# Fitting a nanobody to a cysteine-rich CPCC domain

A protein surface that mixes hydrocarbon with charge poses a chemical problem. A binder gains by covering nonpolar atoms, but pays for every polar group it pulls out of water without supplying a new partner. The target here, a cysteine-rich CPCC domain-containing protein from Cellulomonas, offers such a surface, spread over helix, strand and loop. Every structure and outcome that follows comes from a structural model, so the effects are plausible predictions that no experiment has checked.

Target sequence: MAGAYGWTTAPDADACRVCGWDLGEPGWTQEPQYVICPCCGAEAGVDDLDERMARAYLIRWIAGGGRWFAAAERPARWSLTSHLSRVGLSVSRAEFPRS

The binder is a nanobody of 126 residues, with binding loops CDR1, CDR2 and CDR3. Its residues are numbered sequentially rather than by an antibody scheme.

Starting sequence: QVQLVESGGGLVQAGDSLRLSCAASGRTSSIKYLGWFRQALGKEREFVAVINWYSGETYYTDSVKGRFTISRDNAKNTVYLQMNSLKPEDTAVYYCARVRGPFPSLSDLLDLADYWGQGTQVTVSS

Folding the sequences together gives this model.
């Protein structure tokens, strides 16, 4: 099992496949549910079809500072570093896109 | 998947205002960002303004800040660019485009634009 997207070790069905945020509903069952993650903005069934796509999205999101897509929904004490640690994700600076 | 149609371009004098419209149709549920880009004769296409379709957050290139305003009308699936205090340097073909996001910096926006309108000419005479 490759770690190309967020919850490769044991995400539940409610976790965003890109950033691991708890969606409060399944992003995927046997089929994508097209839920847009309020945290990273990834759409289940569009941005997360395979490990490479999900990882590429994650890297771009982190390189931009991990800003919330739906800014009004961000918890007041949320931080990118704490979130990534909690969900077991990391991205090295060498993986950041050049443009 | 998504179709974008610009309108509102024209010939105006320096100091005038002009409002561009971009009507979106088709699979509009796939839109996370919409933006305006422009291309002057003999130059590369450049970013002008972008809006987060859901949050309404806006971003602008430095040369238009304070003069241009991007906005969205939810009922019409339309994005506008209000251009005030126009300068001859603003002369260009203006394009509406869907931007996939996320974008680490404004310089990434051109590479992330994947559906484009036909463009509308804006000409600002002195």
């Amino acid at each position: 099992m490759a770690g190309a997207y967020g919850w490769t070790t044991a995400p539940d069905a409610d976790a965003c496949r890109v950033c691991g945020w708890d969606l409060g509903e399944p992003g995927w069952t046997q089929e994508p549910q097209y839920v847009i993650c309020p945290c990273c903005g990834a759409e289940a069934g569009v941005d997360d079809l395979d490990e490479r796509m999900a990882r590429a999205y994650l890297i771009r999101w982190i390189a931009g500072g991990g800003r919330w897509f739906a800014a009004a929904e961000r918890p007041a004490r949320w931080s990118l570093t704490s979130h990534l640690s909690r969900v077991g994700l990391s991205v090295s600076r060498a993986e950041f896109p050049r443009s | 998947q998504v179709q974008l149609v610009e309108s509102g371009g024209g010939l105006v004098q320096a100091g005038d205002s002009l409002r561009l419209s971009c009507a979106a149709s088709g699979r509009t549920s796939s839109i996370k960002y919409l933006g305006w880009f422009r291309q002057a004769l003999g130059k590369e296409r450049e970013f002008v303004a972008v809006i987060n379709w859901y949050s309404g957050e806006t971003y602008y290139t430095d040369s238009v800040k304070g003069r241009f305003t991007i906005s969205r009308d939810n009922a019409k699936n339309t994005v506008y660019l209000q251009m005030n205090s126009l300068k001859p340097e603003d002369t260009a073909v203006y394009y509406c485009a869907r931007v996939r996001g996320p974008f680490p910096s404004l310089s990434d926006l051109l590479d992330l634009a994947d559906y484009w309108g036909q463009g509308t000419q804006v000409t600002v005479s002195s």

Each round makes one or more replacements in the reference, the best design so far. The first reference is the starting design, which the model cannot place on the target with confidence.

## Round 1: P104I

Against the target, P104I makes for a better predicted binder. With proline at this CDR3 position, there is no dependable binding arrangement. With isoleucine there is, and the new side chain rests on the target's Ala63, Gly64 and Pro97. These small, nonpolar residues probably leave room for a branched hydrocarbon to settle close. The variant becomes the reference.

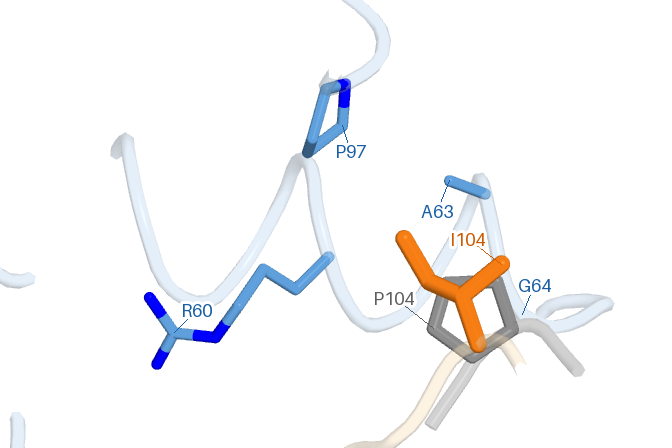
P104I near target Arg60, Ala63, Gly64 and Pro97, with the old side chain gray, the new one orange and the target's residues blue. These views use one predicted model apiece and draw its polar contacts as dashes; the description keeps to bonds found in a majority of the models.

## Round 2: F103N

As a variant of the reference, F103N is predicted to bind much more weakly. Phe103, in CDR3, only grazes the target's Gly64, yet a small polar amide in its place leaves the model unsure where the nanobody sits. So light a contact does not explain the loss; the ring may instead support the loop's shape. Phe103 stays.

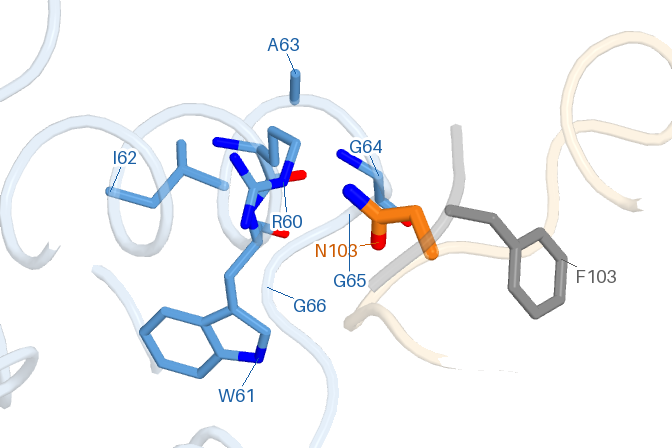
F103N laid onto the earlier design's pose, near target Arg60, Trp61, Ala63 and Gly64.

## Round 3: S55D+I104P

S55D+I104P is expected to weaken binding sharply, and no reliable complex forms. Ser55, in CDR2, brushes the target's Phe69 and Ala71, poor company for a carboxylate. Restoring Pro104 also removes the packing on target Ala63, Gly64 and Pro97. That reversal could account for the result alone, so we learn little about Asp55. Neither replacement is kept.

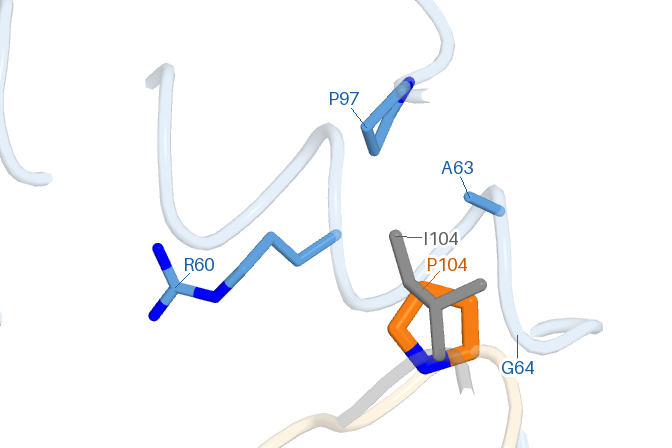
I104P beside target Arg60, Ala63, Gly64 and Pro97.

## Round 4: G101I

G101I makes for a far worse binder in the model. Gly101, in CDR3, lies lightly against the target's Tyr57, and with isoleucine the placement becomes uncertain. Glycine needs little room and allows unusual backbone angles, so a side chain that branches near the backbone may crowd or strain the loop. Gly101 stays.

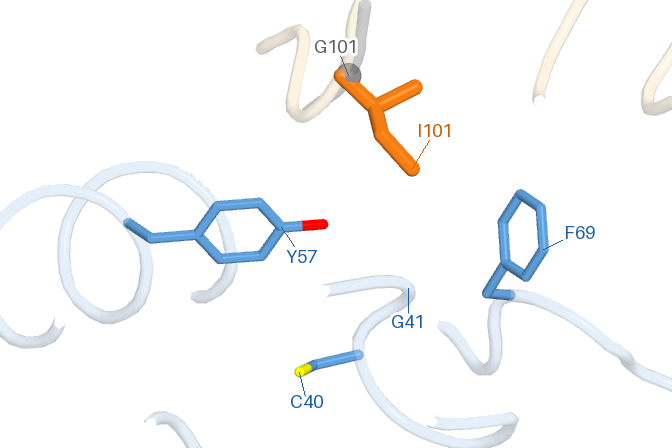
G101I with target Cys40, Gly41, Tyr57 and Phe69.

## Round 5: F103W

Compared with the reference, F103W is a stronger predicted binder. The contacts do not say why: tryptophan skims the target's Gly64 just as phenylalanine does. Taken with F103N, the result suggests that a large aromatic ring helps here, perhaps by bracing CDR3. Trp103 joins Ile104 in the reference.

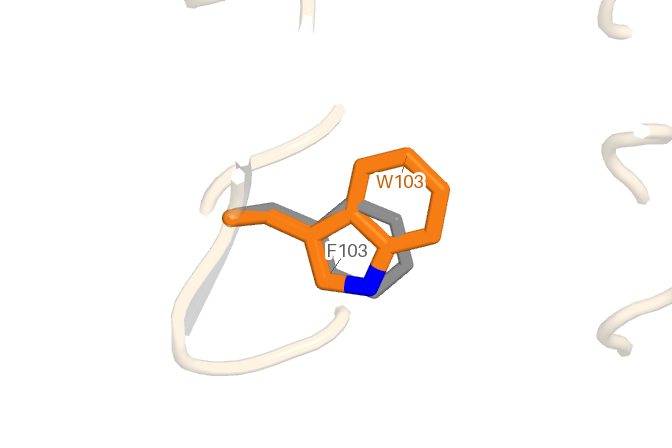
F103W, with no target residue close enough to be drawn.

## Round 6: K32L

What K32L does to predicted binding is weaken it greatly. Lys32, in CDR1, packs against the target's Ile36 and Phe69, hydrogen-bonds to the backbone of target Gly41 and forms a salt bridge with target Asp47. Leucine offers hydrocarbon but no charged tip, which is probably why the model can no longer settle on a complex. Lys32 is retained.

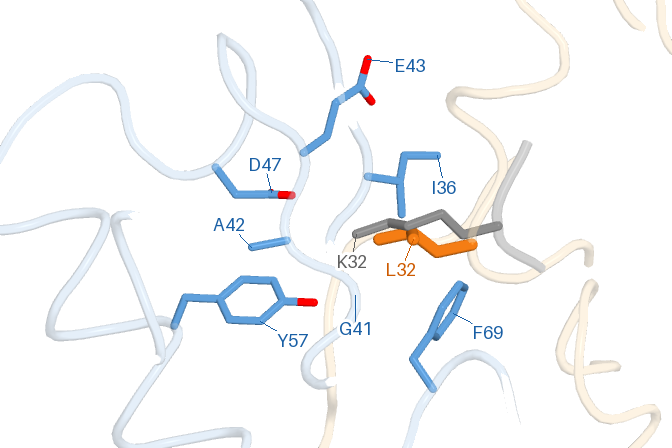
K32L among target Ile36, Gly41, Asp47 and Phe69.

## Round 7: Y33S+S105D

Y33S+S105D gives a much poorer predicted binder, with no trustworthy placement. Tyr33, in CDR1, leans on the target's Phe69, and serine is too small to supply that surface. Ser105, in CDR3, has no consistent target contact, although a new charge could disturb its loop. The lost ring is the more obvious suspect, but the pair cannot be separated. Both are dropped.

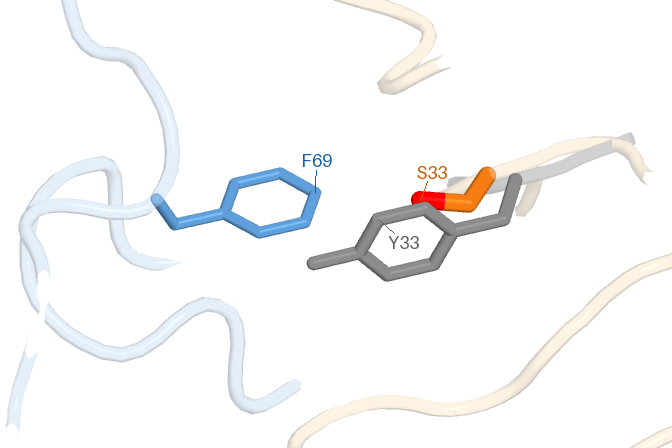
Y33S next to target Phe69.

## Round 8: Y54L

As a variant of the reference, Y54L is expected to bind about equally well. Tyr54, in CDR2, lies against the target's Phe69. Leucine keeps that contact and adds target Ala70, while the binder's Ile104 regains a close fit to target Gly64. Nonpolar packing seems to suffice here without a ring or hydroxyl. With no clear gain, the reference stands.

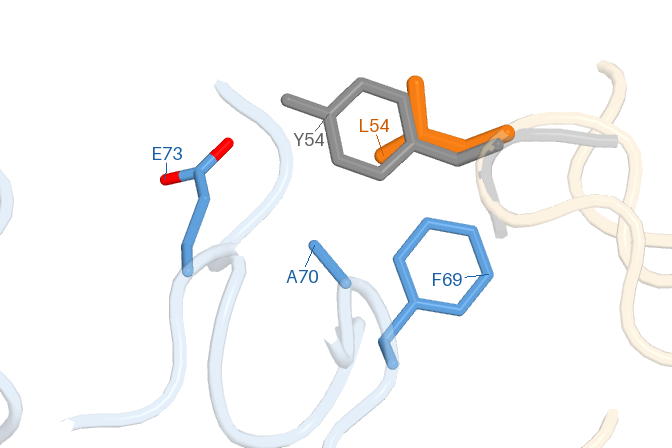
Y54L near target Phe69, Ala70 and Glu73.

## Round 9: S30Y+S55F

S30Y+S55F greatly weakens computed binding. Ser30, in CDR1, just reaches the target's Glu43, and Ser55 just reaches its Phe69 and Ala71. With rings at both positions, the model finds no convincing fit. A light contact need not mean spare room, and either ring might crowd the interface. Both serines stay.

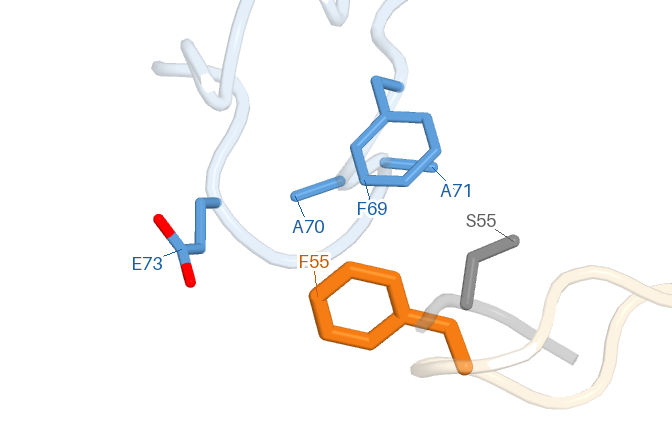
S55F near target Phe69, Ala70, Ala71 and Glu73.

## Round 10: I104R

Against the target, I104R makes for a far worse predicted binder. In the current reference, Ile104 sits on the target's Ala63 and Pro97; with arginine, the complex is no longer well defined. A nonpolar patch offers little to a charged group, and the target's nearby Arg60 and Arg98 may repel it. Ile104 stays.

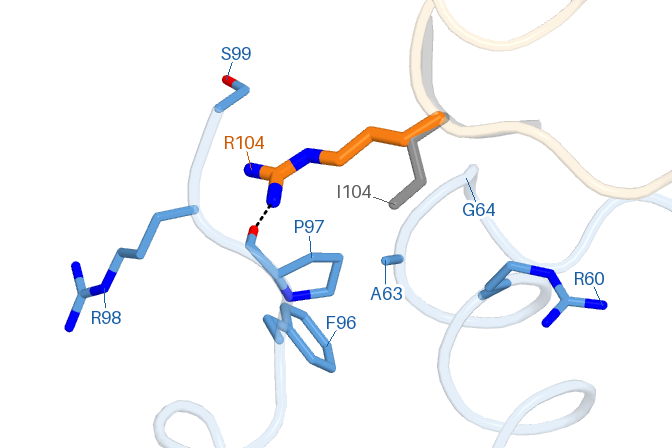
I104R with target Arg60, Ala63, Gly64, Pro97 and Arg98.

## Round 11: G101M

Relative to the reference, G101M is a weaker binder in the model. Where glycine only grazes the target's Tyr57, methionine packs against both Tyr57 and Arg60, but the binder's Pro102 loses its own packing on that arginine. Flexible methionine appears easier to accommodate than isoleucine, yet its contacts come at a neighbour's expense. Gly101 is kept.

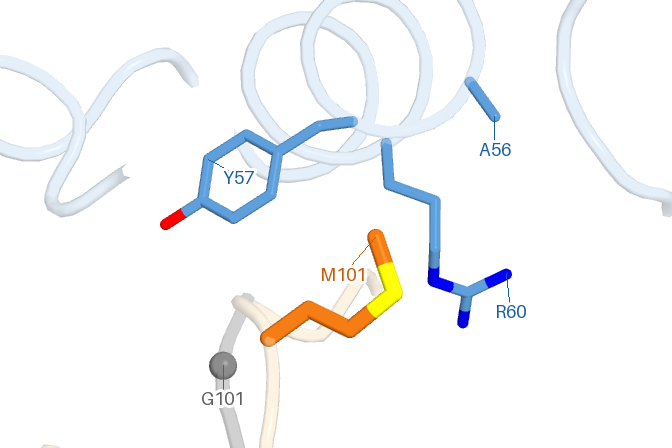
G101M beside target Ala56, Tyr57 and Arg60.

## Round 12: Y54I+D108E

What Y54I+D108E does to predicted binding is strengthen it. Ile54 covers the target's Phe69 and Ala70, where tyrosine packs on Phe69 alone. In CDR3, Asp108 has no lasting target contact, whereas glutamate, one carbon longer, forms a salt bridge with target Arg60. The binder's Pro102 also gains a backbone hydrogen bond to that arginine.

Leu54 reaches the same residues as Ile54 without improving the prediction, which hints that the salt bridge matters. Neither replacement is tested alone, however, so the credit belongs to the pair. Both enter the reference.

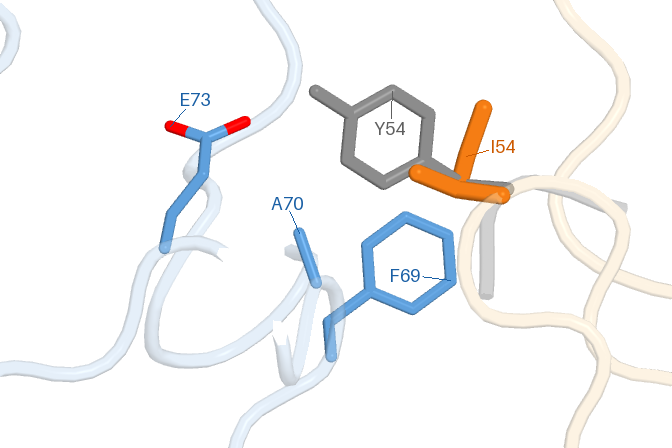
Y54I near target Phe69, Ala70 and Glu73.

## Round 13: I104A

I104A makes for a worse modelled binder. Isoleucine here spans the target's Ala63, Gly64 and Pro97, while alanine reaches only Ala63. Salt bridges elsewhere also disappear, from binder Arg27 to target Glu43 and from binder Glu108 to target Arg60. The larger side chain may therefore help seat the whole nanobody. Ile104 remains.

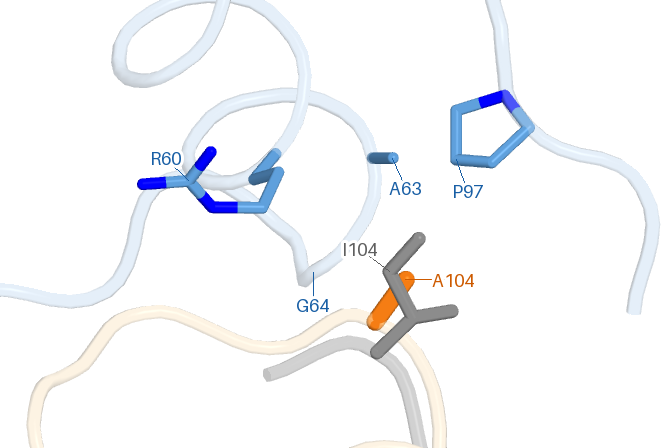
I104A with target Arg60, Ala63, Gly64 and Pro97.

## Round 14: N52S

As a variant of the reference, N52S is a much weaker predicted binder. Asn52, in CDR2, both packs against the target's Phe69 and hydrogen-bonds to its backbone. With serine, the model loses confidence in the complex. Serine can also form hydrogen bonds, but is probably too short to make this one. Asn52 stays.

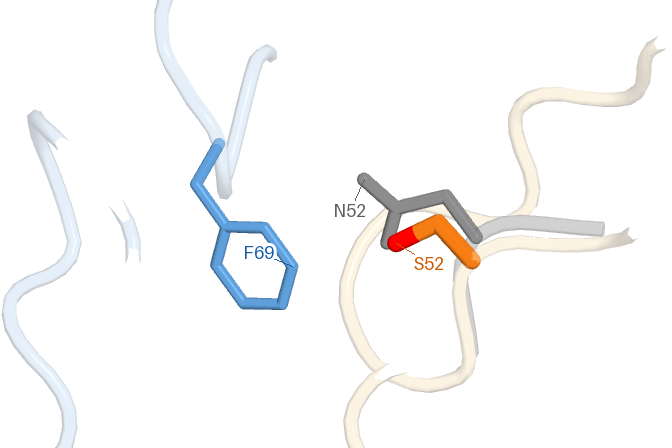
N52S beside target Phe69.

## Round 15: R27Q+P102E

R27Q+P102E is computed to weaken binding severely, leaving no clear docking position. Arg27, in CDR1, pairs with the target's Glu43, a salt bridge that neutral glutamine cannot make. Pro102, in CDR3, nestles against target Tyr57, Arg60 and Trp61, with a backbone hydrogen bond to Arg60. Glutamate trades that rigid, nonpolar ring for a flexible charge. Either loss could be responsible, and neither replacement is kept.

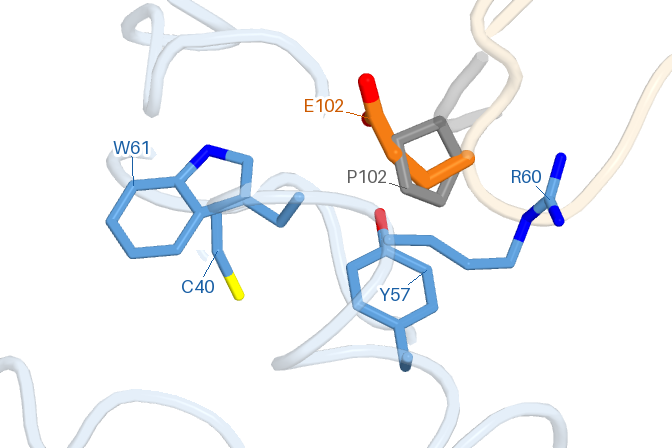
P102E with target Cys40, Tyr57, Arg60 and Trp61.

## Round 16: K32Y

K32Y makes for a far worse predicted binder, one the model cannot place reliably. Tyrosine could in principle imitate lysine's packing on target Ile36 and Phe69 and its hydrogen bond to target Gly41, but not its salt bridge with target Asp47. Since leucine also fares badly, the site appears to need a slender chain with a positive tip. Lys32 stays.

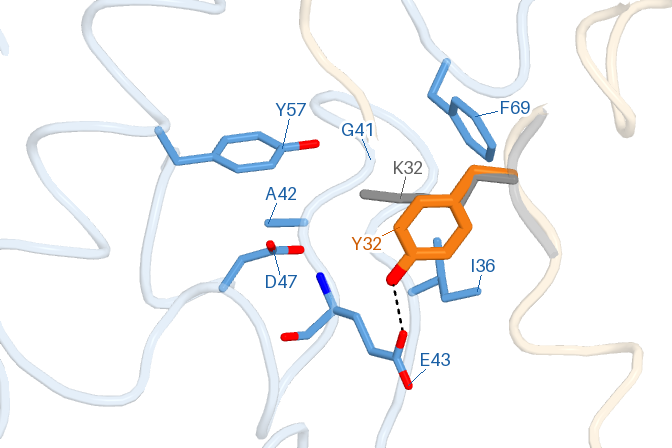
K32Y among target Ile36, Gly41, Asp47 and Phe69.

## Round 17: R27I+W103G

Compared with the reference, R27I+W103G is expected to bind far more weakly, and its placement is uncertain. Isoleucine cannot replace Arg27's salt bridge to target Glu43. Glycine removes the Trp103 ring, which only brushes target Arg60 and Gly64 but may stiffen CDR3. The result agrees with F103N, though it isolates neither replacement. Both are discarded.

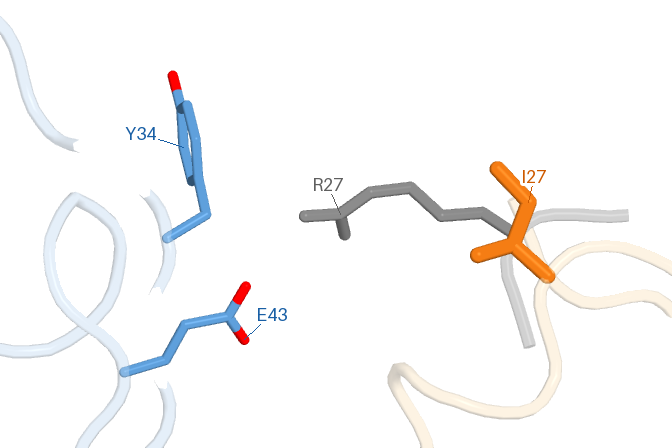
R27I near target Tyr34 and Glu43.

## Round 18: L112Y

What L112Y does to modelled binding is weaken it greatly. Leu112, in CDR3, has only a glancing contact with the target's Arg60, and tyrosine forms a hydrogen bond to it. Elsewhere, binder Arg27 gains packing on target Tyr34, while binder Ile104 picks up target Arg60 and leaves target Pro97. The loop may have shifted, but these contacts do not explain so large a loss. Leu112 stays.

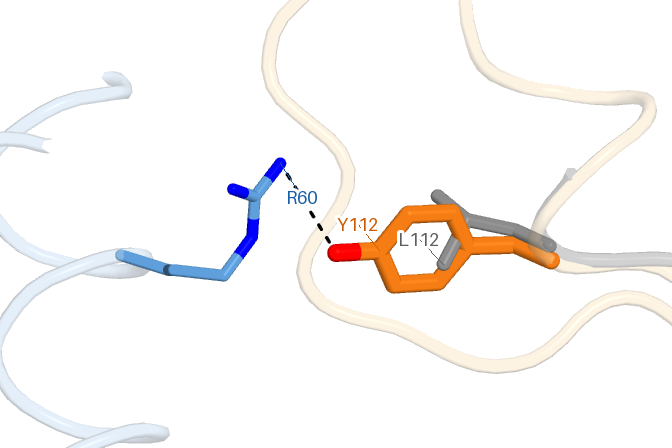
L112Y beside target Arg60.

## The resulting design

The best design overall is the reference from round 12, carrying Y54I+F103W+P104I+D108E. Its predicted binding is far better than that of the starting design, although confidence in the interface is only moderate.

Final sequence: QVQLVESGGGLVQAGDSLRLSCAASGRTSSIKYLGWFRQALGKEREFVAVINWISGETYYTDSVKGRFTISRDNAKNTVYLQMNSLKPEDTAVYYCARVRGPWISLSELLDLADYWGQGTQVTVSS

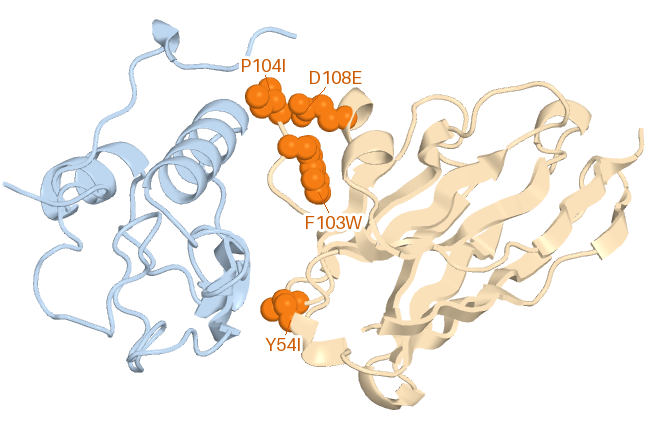
The whole final complex, with the target pale blue, the binder pale orange and the side chains that differ from the start as orange spheres.

## What this target wants from a binder

On the target's helical face, the predictions favor nonpolar packing from CDR3. Binder Ile104 covers target Ala63, Gly64 and Pro97, and does better than proline, alanine or arginine. Binder Pro102 fits against target Tyr57, Arg60 and Trp61. Between these binder residues, position 103 prefers a large aromatic ring despite little direct contact.

Around the target's Phe69, they favor the binder's Tyr33 ring, Asn52 for its hydrogen bond to the target backbone, and a sizeable hydrophobic residue at position 54. Binder Lys32 packs here too, and its positive tip reaches target Gly41 and Asp47.

The remaining charges are matched as well: binder Arg27 with target Glu43, binder Glu108 with target Arg60, and binder Glu57 with target Arg67. These pairs are less well established, since positions 27 and 108 change only alongside others and position 57 is never varied.

The predictions argue against removing the binder's charge at 32, shortening 52, adding bulk at 101, putting a small residue at 103 or 104, a positive charge at 104, tyrosine at 112, or rings at both 30 and 55. They favor an added contact only when the rest of the interface keeps its fit.